Biochemist: Which surface of the archosaur WD repeat-containing protein 47-like does this nanobody cover?

The target sequence is MFFLLGSAVASVAVDPSGRLLATGQEDSSCMLYDIRGGRMVQSYHPHSSDVRSVRFSPGAHYLLTGSYDMKIKVTDLQGDLTKQLPIMVIGEHKDKVIQCRWHTQDLSFLSSSADRTVTLWTYNG

The starting nanobody is QVQLAETGGGLVQPGGARTLSCAASESIVGKFIMGWYRQAPGKPRELVAEISSRGSTFYGDSLKGRFTISRDNAANTVNLQMNNLAPEDTALYYCNALRFTDRGALNYWGQGTQVTVSS

The predicted pose of the binder on its target:
Amino acid sequence: MFFLLGSAVASVAVDPSGRLLATGQEDSSCMLYDIRGGRMVQSYHPHSSDVRSVRFSPGAHYLLTGSYDMKIKVTDLQGDLTKQLPIMVIGEHKDKVIQCRWHTQDLSFLSSSADRTVTLWTYNG
Amino acid sequence: QVQLAETGGGLVQPGGARTLSCAASESIVGKFIMGWYRQAPGKPRELVAEISSRGSTFYGDSLKGRFTISRDNAANTVNLQMNNLAPEDTALYYCNALRFTDRGALNYWGQGTQVTVSS
């Protein structure tokens, strides 16, 4: 099976449990797809430019997105996926974000950018 | 400031069982993603288990159903039941609480409790 989207798909991820697929598109949108049900759950616009990286957290409670709008955002997936999803800005670079990934050793994340940096975003509470 | 306190560690014989408990100083267990991580000497810290604010669970790859995470929202605790323990499970076990907000992340770690599995 394949799914034709209305814009160039720049990134794709499957959650570790195999329940959800996420894509990021050059029109700044993201799509969530229910793999087991075979249907799109919703499409939303977390960014104002290309979404070049999408990554699920290990338990699929969050979707990490990186965009050419220079921002790194997190979408909260813990609620009803058919309704408006909470979106938080959690990082920003001085130029396009190319890739972002959850760190495997804790709940921090890594990002790379056209500003010529790689950043580890950490938390101490 | 939220504090997390782990209990239940100690020395265990191979094949034994243990329950770790994490108590939070504030009512957060039903609102945060709660998790257990472990770190053995000379190794990176790794995810053991996590439970979402809605009760959905996820386990690290190497556990093969031996560990179970659960929570009690009224008691504000998160537990890790560990069965059939082996020497490779020897580690410092940490409780973690995470929630992303529009101003960043709230991320709290406990000091850890040592589990030692000896021959």
């Amino acid at each position: 099976m394949f799914f034709l989207l209305g814009s160039a798909v720049a990134s794709v991820a499957v959650d570790p449990s195999g329940r959800l697929l996420a894509t990021g598109q050059e029109d700044s949108s993201c799509m969530l797809y229910d793999i087991r049900g075979g249907r799109m759950v919703q499409s939303y616009h977390p960014h104002s430019s290309d979404v070049r990286s999408v990554r699920f957290s290990p338990g699929a409670h969050y979707l990490l997105t990186g965009s050419y709008d220079m921002k790194i955002k997190v979408t909260d997936l813990q609620g009803d996926l058919t309704k408006q999803l909470p979106i938080m800005v959690i990082g920003e670079h001085k130029d396009k974000v190319i890739q972002c990934r959850w760190h495997t050793q804790d709940l921090s994340f890594l990002s790379s950018s056209a500003d010529r940096t790689v950043t580890l975003w950490t938390y101490n509470g | 400031q939220v504090q997390l306190a782990e209990t239940g560690g100690g020395l265990v014989q191979p094949g034994g069982a243990r329950t770790l408990s994490c108590a939070a100083s504030e009512s957060i267990v039903g609102k945060f993603i709660m998790g257990w991580y472990r770190q053995a000497p000379g190794k990176p810290r790794e995810l053991v288990a996590e439970i979402s604010s809605r009760g959905s669970t996820f386990y690290g790859d190497s556990l093969k159903g031996r560990f179970t995470i659960s929570r009690d929202n009224a008691a504000n605790t998160v537990n890790l039941q560990m069965n059939n323990l082996a020497p490779e499970d020897t580690a410092l076990y940490y409780c973690n609480a995470l929630r992303f907000t529009d101003r960043g992340a709230l991320n709290y770690w406990g000091q850890g409790t040592q589990v030692t599995v000896s021959s």

Structural biologist: A patch of strands and loops that mixes hydrophobic and polar side chains. Both the structures and the verdicts on binding come from computation, not measurement. Numbering runs sequentially along each chain, following no antibody scheme.

Biochemist: The binder's Asp102, in CDR3, only grazes target Met88. Following D102P, how does binding compare with the parent sequence?

Structural biologist: It is predicted to be worse. No reliable pose emerges, so contacts can't explain it, though proline may restrict the loop.

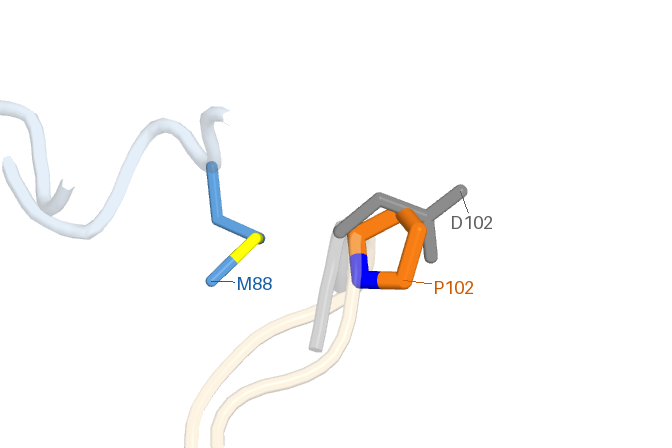
D102P beside target Met88, with the old side chain gray, the new one orange and target residues blue. Here and below, any dashes link polar atoms that lie close in one sampled model; only those that persist from model to model count as bonds in the text.

Biochemist: Ile33 in CDR1 rests against target His61, Tyr62 and Gln78. Would I33P be a gain or a loss?

Structural biologist: A predicted loss, with the binder's placement uncertain. Proline lacks a backbone NH and might distort this segment.

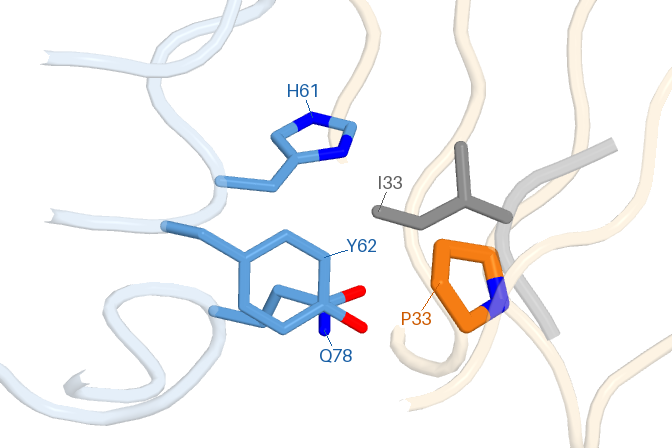
I33P with target His61, Tyr62 and Gln78.

Biochemist: Is I33Y, replacing that same isoleucine, bad news for binding?

Structural biologist: Yes, the prediction is unfavorable, again without a dependable pose. Perhaps the site prefers a compact, branched side chain to either ring. Ile33 stays.

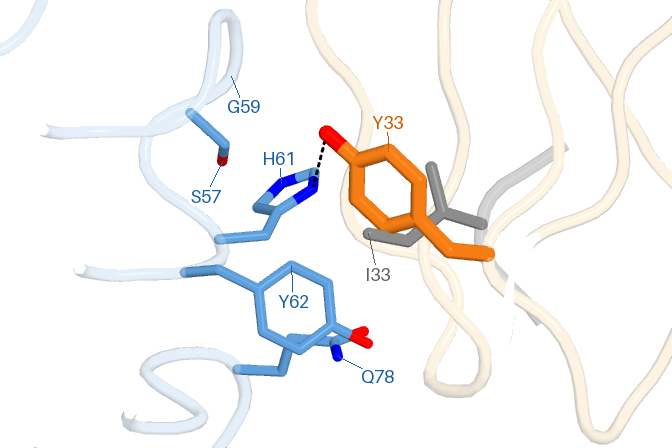
I33Y with target His61, Tyr62 and Gln78.

Biochemist: Leu98 in CDR3 touches target Leu107. What happens if we go with L98Y?

Structural biologist: Predicted binding improves greatly, and this mutant becomes the parent sequence. Tyr98 reaches both Leu107 and Tyr62 of the target. Binder Phe100 and Asn107 also settle against Leu107, and Asn107 hydrogen-bonds to the target's Tyr123 backbone, although binder Glu50 lets go of target Gly59 and His61. The larger ring probably fills out a hydrophobic cluster.

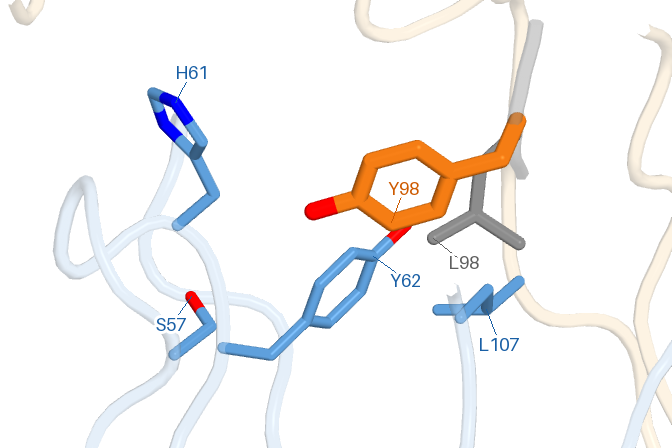
L98Y with target Tyr62 and Leu107.

Biochemist: Phe58 in CDR2 lies on target Pro16, Pro58 and Gly59. Is binding enhanced by F58Y?

Structural biologist: No, it is essentially unaltered in the model, so Phe58 stays. Tyrosine covers the same residues, suggesting that the ring does the work and the hydroxyl adds little.

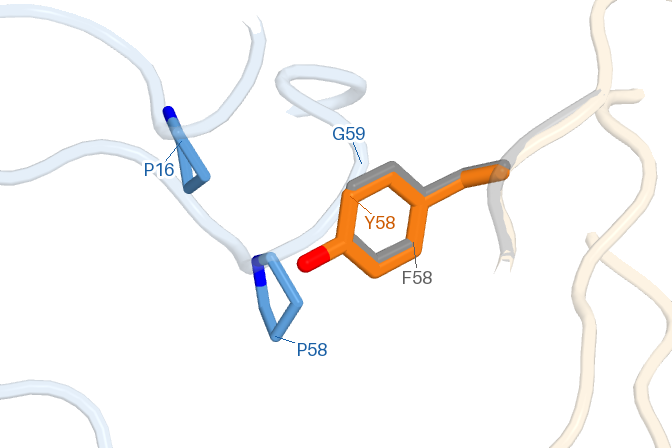
F58Y with target Pro16, Pro58 and Gly59.

Biochemist: Ser56 in CDR2 hardly reaches target His61. Is S56R likely to reinforce the interaction?

Structural biologist: Yes, reinforcement is predicted, and Arg56 is carried forward. It lies against target Arg19, while binder Ser52 loses contact with target His61. Arginines can stack, but their like charges repel, so the contacts don't clearly explain the gain.

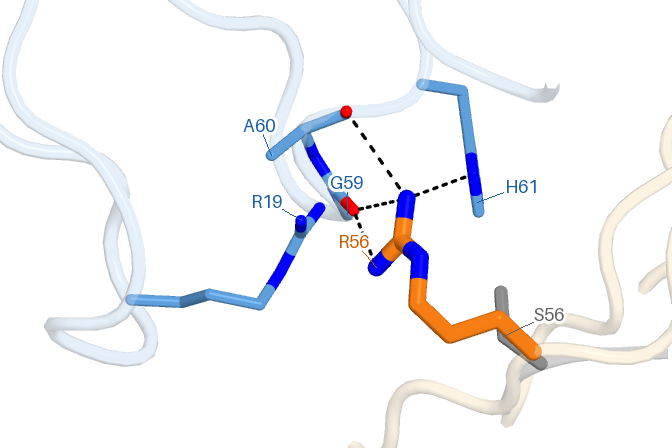
S56R with target Arg19 and His61.

Biochemist: Binder Asp102 now hydrogen-bonds to the backbone of target Val89. How does D102F compare with the parent sequence?

Structural biologist: It is expected to bind worse and is dropped. Phenylalanine merely brushes target Ile87 and Met88. Binder Trp109 gains contact with target Asp106, but binder Arg103 loses its backbone bond to Val89, and binder Phe100 leaves target Tyr123. Aspartate seems to pin the loop to the target strand.

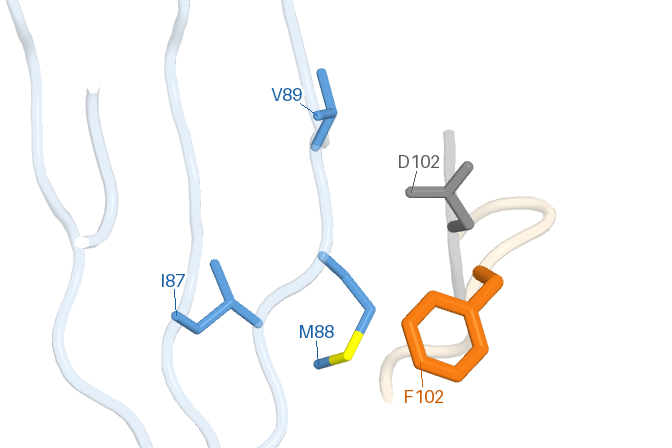
D102F with target Ile87, Met88 and Val89.

Biochemist: Asn107 in CDR3 touches target Leu107, Tyr123 and Asn124, and hydrogen-bonds to the backbone at Tyr123 and Gly125. Is N107I a gain or a loss?

Structural biologist: A computed loss, so asparagine stays. Isoleucine still touches Leu107 and Tyr123, but both bonds disappear, as does the salt bridge from binder Arg45 to target Asp106. The amide apparently positions the loop in a way a hydrocarbon cannot.

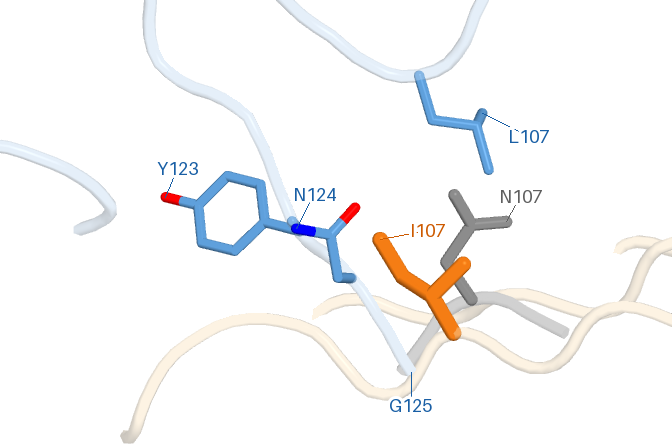
N107I with target Leu107, Tyr123, Asn124 and Gly125.

Biochemist: Ala105 in CDR3 sits against target Tyr123. Is A105I bad news?

Structural biologist: Yes, modelled binding weakens, and alanine is kept. Isoleucine additionally reaches target Leu107, but binder Phe100 loses both Leu107 and Tyr123, and the binder's Arg45 salt bridge breaks. The extra bulk may crowd out a more useful neighbor.

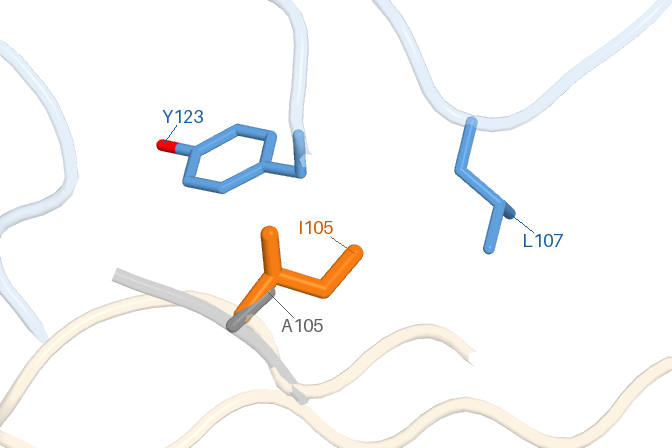
A105I with target Leu107 and Tyr123.

Biochemist: Binder Tyr98 spans target Tyr62 and Leu107, while binder Asp102 holds the target's Val89 backbone. What happens with Y98L/D102S?

Structural biologist: Predicted binding gets much weaker, and neither substitution is kept. Leu98 retains only Leu107, Ser102 just skims target Met88, and binder Arg103 loses its bond to Val89. Undoing L98Y probably contributes, given its earlier effect alone, but serine's share can't be separated.

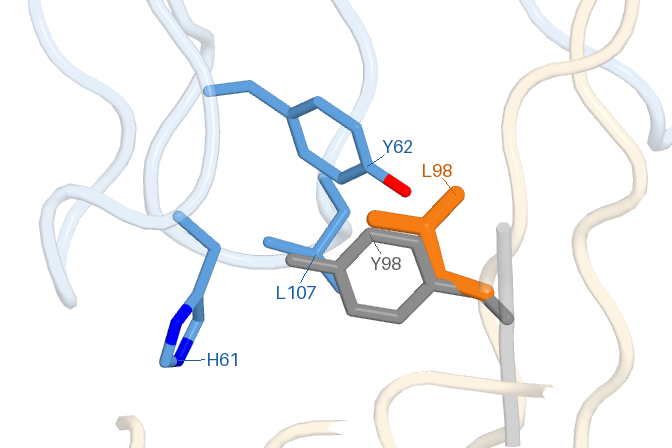
Y98L with target His61, Tyr62 and Leu107.

Biochemist: Binder Ile33 contacts target His61, Tyr62 and Gln78, and Ser53 in CDR2 hydrogen-bonds to that glutamine. Does I33V/S53R enhance binding?

Structural biologist: Yes, by prediction, and both enter the parent sequence. Val33 touches only His61. Arg53 keeps a backbone hydrogen bond to Gln78, lies against it and forms a salt bridge with target Asp76. Binder Asn107 and Trp109 also gain hydrogen bonds to target Asp106. Charge pairing is a plausible reason, but neither substitution appears alone, so neither can take the credit.

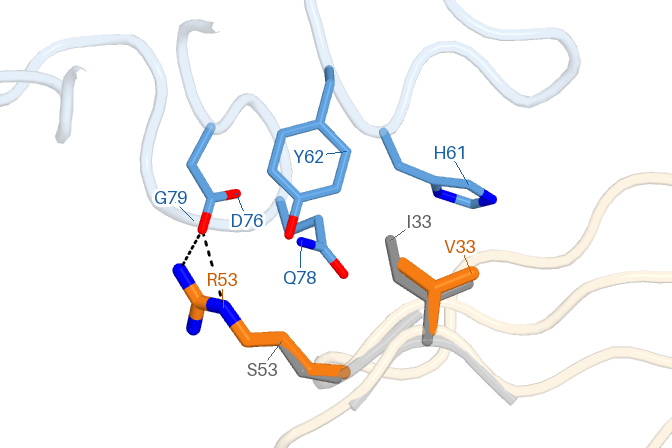
I33V/S53R with target His61, Tyr62, Asp76 and Gln78.

Biochemist: Binder Tyr98 and Asp102 still engage target Tyr62, Leu107 and Val89. Is Y98V/D102W likely to reinforce the interaction?

Structural biologist: No, it is expected to undermine it severely, so the parent sequence stands. Val98 reaches only Leu107, and the new tryptophan scarcely meets target Met88. The backbones of binder Phe100 and Arg103 lose their bonds to Tyr62 and Val89, respectively. Losing the ring and losing the polar anchor could both matter.

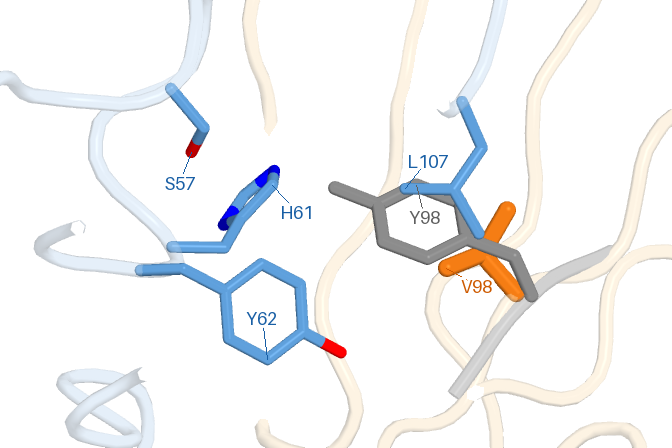
Y98V with target Tyr62 and Leu107.

Biochemist: Glu50 in CDR2 now touches and hydrogen-bonds to target His61. How does the E50N mutant compare?

Structural biologist: It is predicted to bind better and becomes the parent sequence. Asn50 keeps a bond to His61 and adds one to the backbone of target Pro58, which binder Leu47 also comes to touch. A shorter, neutral amide may suit this loop because it can donate to a backbone carbonyl.

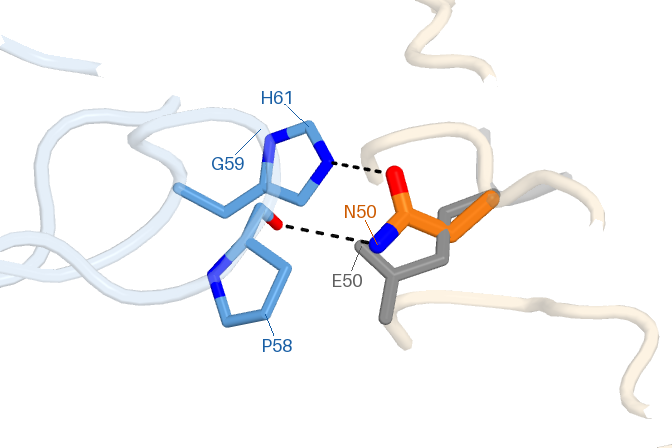
E50N with target Pro58, Gly59 and His61.

Biochemist: Arg99 in CDR3 makes only glancing contact with target Tyr62. Would R99K be a gain or a loss?

Structural biologist: Neither, in the prediction, so arginine remains. Lysine is just as peripheral and keeps the charge, which presumably explains why little changes.

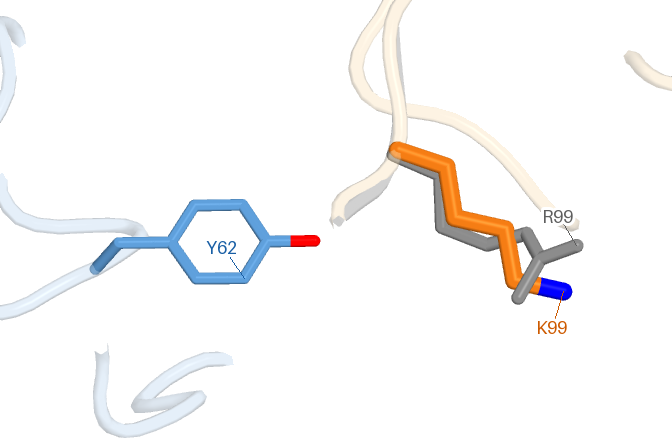
R99K with target Tyr62.

Biochemist: Ser52 in CDR2 currently nestles against target His61 and Gln78. Is S52V bad news?

Structural biologist: Yes, predicted binding falls sharply, and serine stays. Valine touches the same residues, but binder Asn50, Arg45 and Asn107 lose hydrogen bonds to target Pro58, Gln105 and Asp106, respectively. A branched side chain here may nudge the whole nanobody out of position.

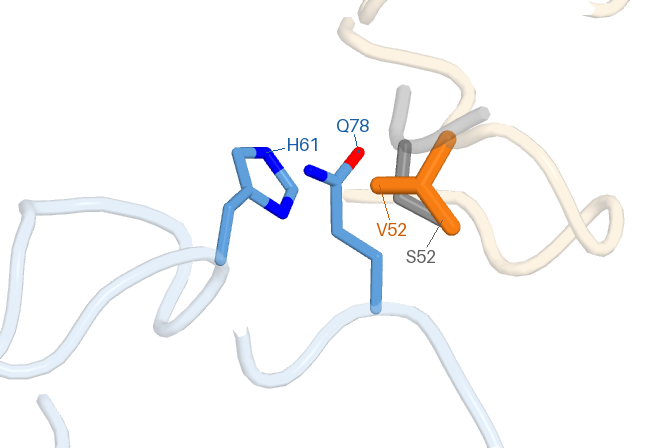
S52V with target His61 and Gln78.

Biochemist: Which design comes out best overall?

Structural biologist: The one carrying I33V/E50N/S53R/S56R/L98Y. It is predicted to bind far better than the starting nanobody, with a confidently modelled interface.

Its sequence is QVQLAETGGGLVQPGGARTLSCAASESIVGKFVMGWYRQAPGKPRELVANISRRGRTFYGDSLKGRFTISRDNAANTVNLQMNNLAPEDTALYYCNAYRFTDRGALNYWGQGTQVTVSS

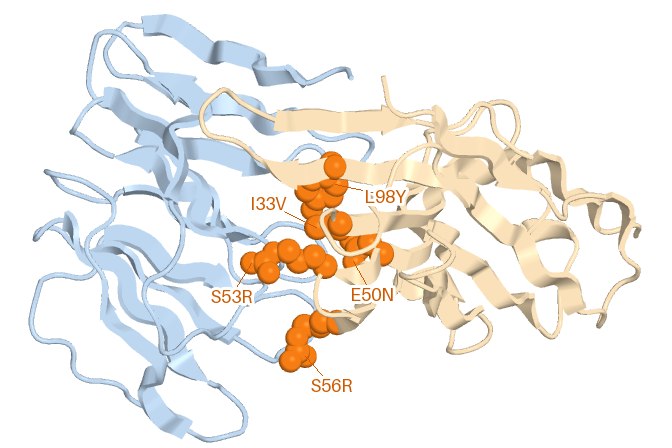
The final complex, with the target pale blue, the binder pale orange and the side chains that differ from the start as orange spheres.

Biochemist: What does this target want from a binder?

Structural biologist: The predictions favor an aromatic core in CDR3, with Tyr98 bridging target Tyr62 and Leu107, and Phe100 seated among those two and target Val74, Ile90, Trp102 and Tyr123. Around it they favor polar binder residues that grip exposed target backbone: Asn50, Asp102 and Asn107.

In CDR2, either phenylalanine or tyrosine at 58 suits the target's prolines. Arg53, facing target Asp76, is favored together with binder Val33, and binder Arg56 helps for unclear reasons. Framework Arg45 pairs with target Asp106.

On the binder, the predictions discourage extra bulk at Ser52 and Ala105, proline or tyrosine at 33, smaller aliphatic residues at 98, and hydrophobic replacements at 102 and 107.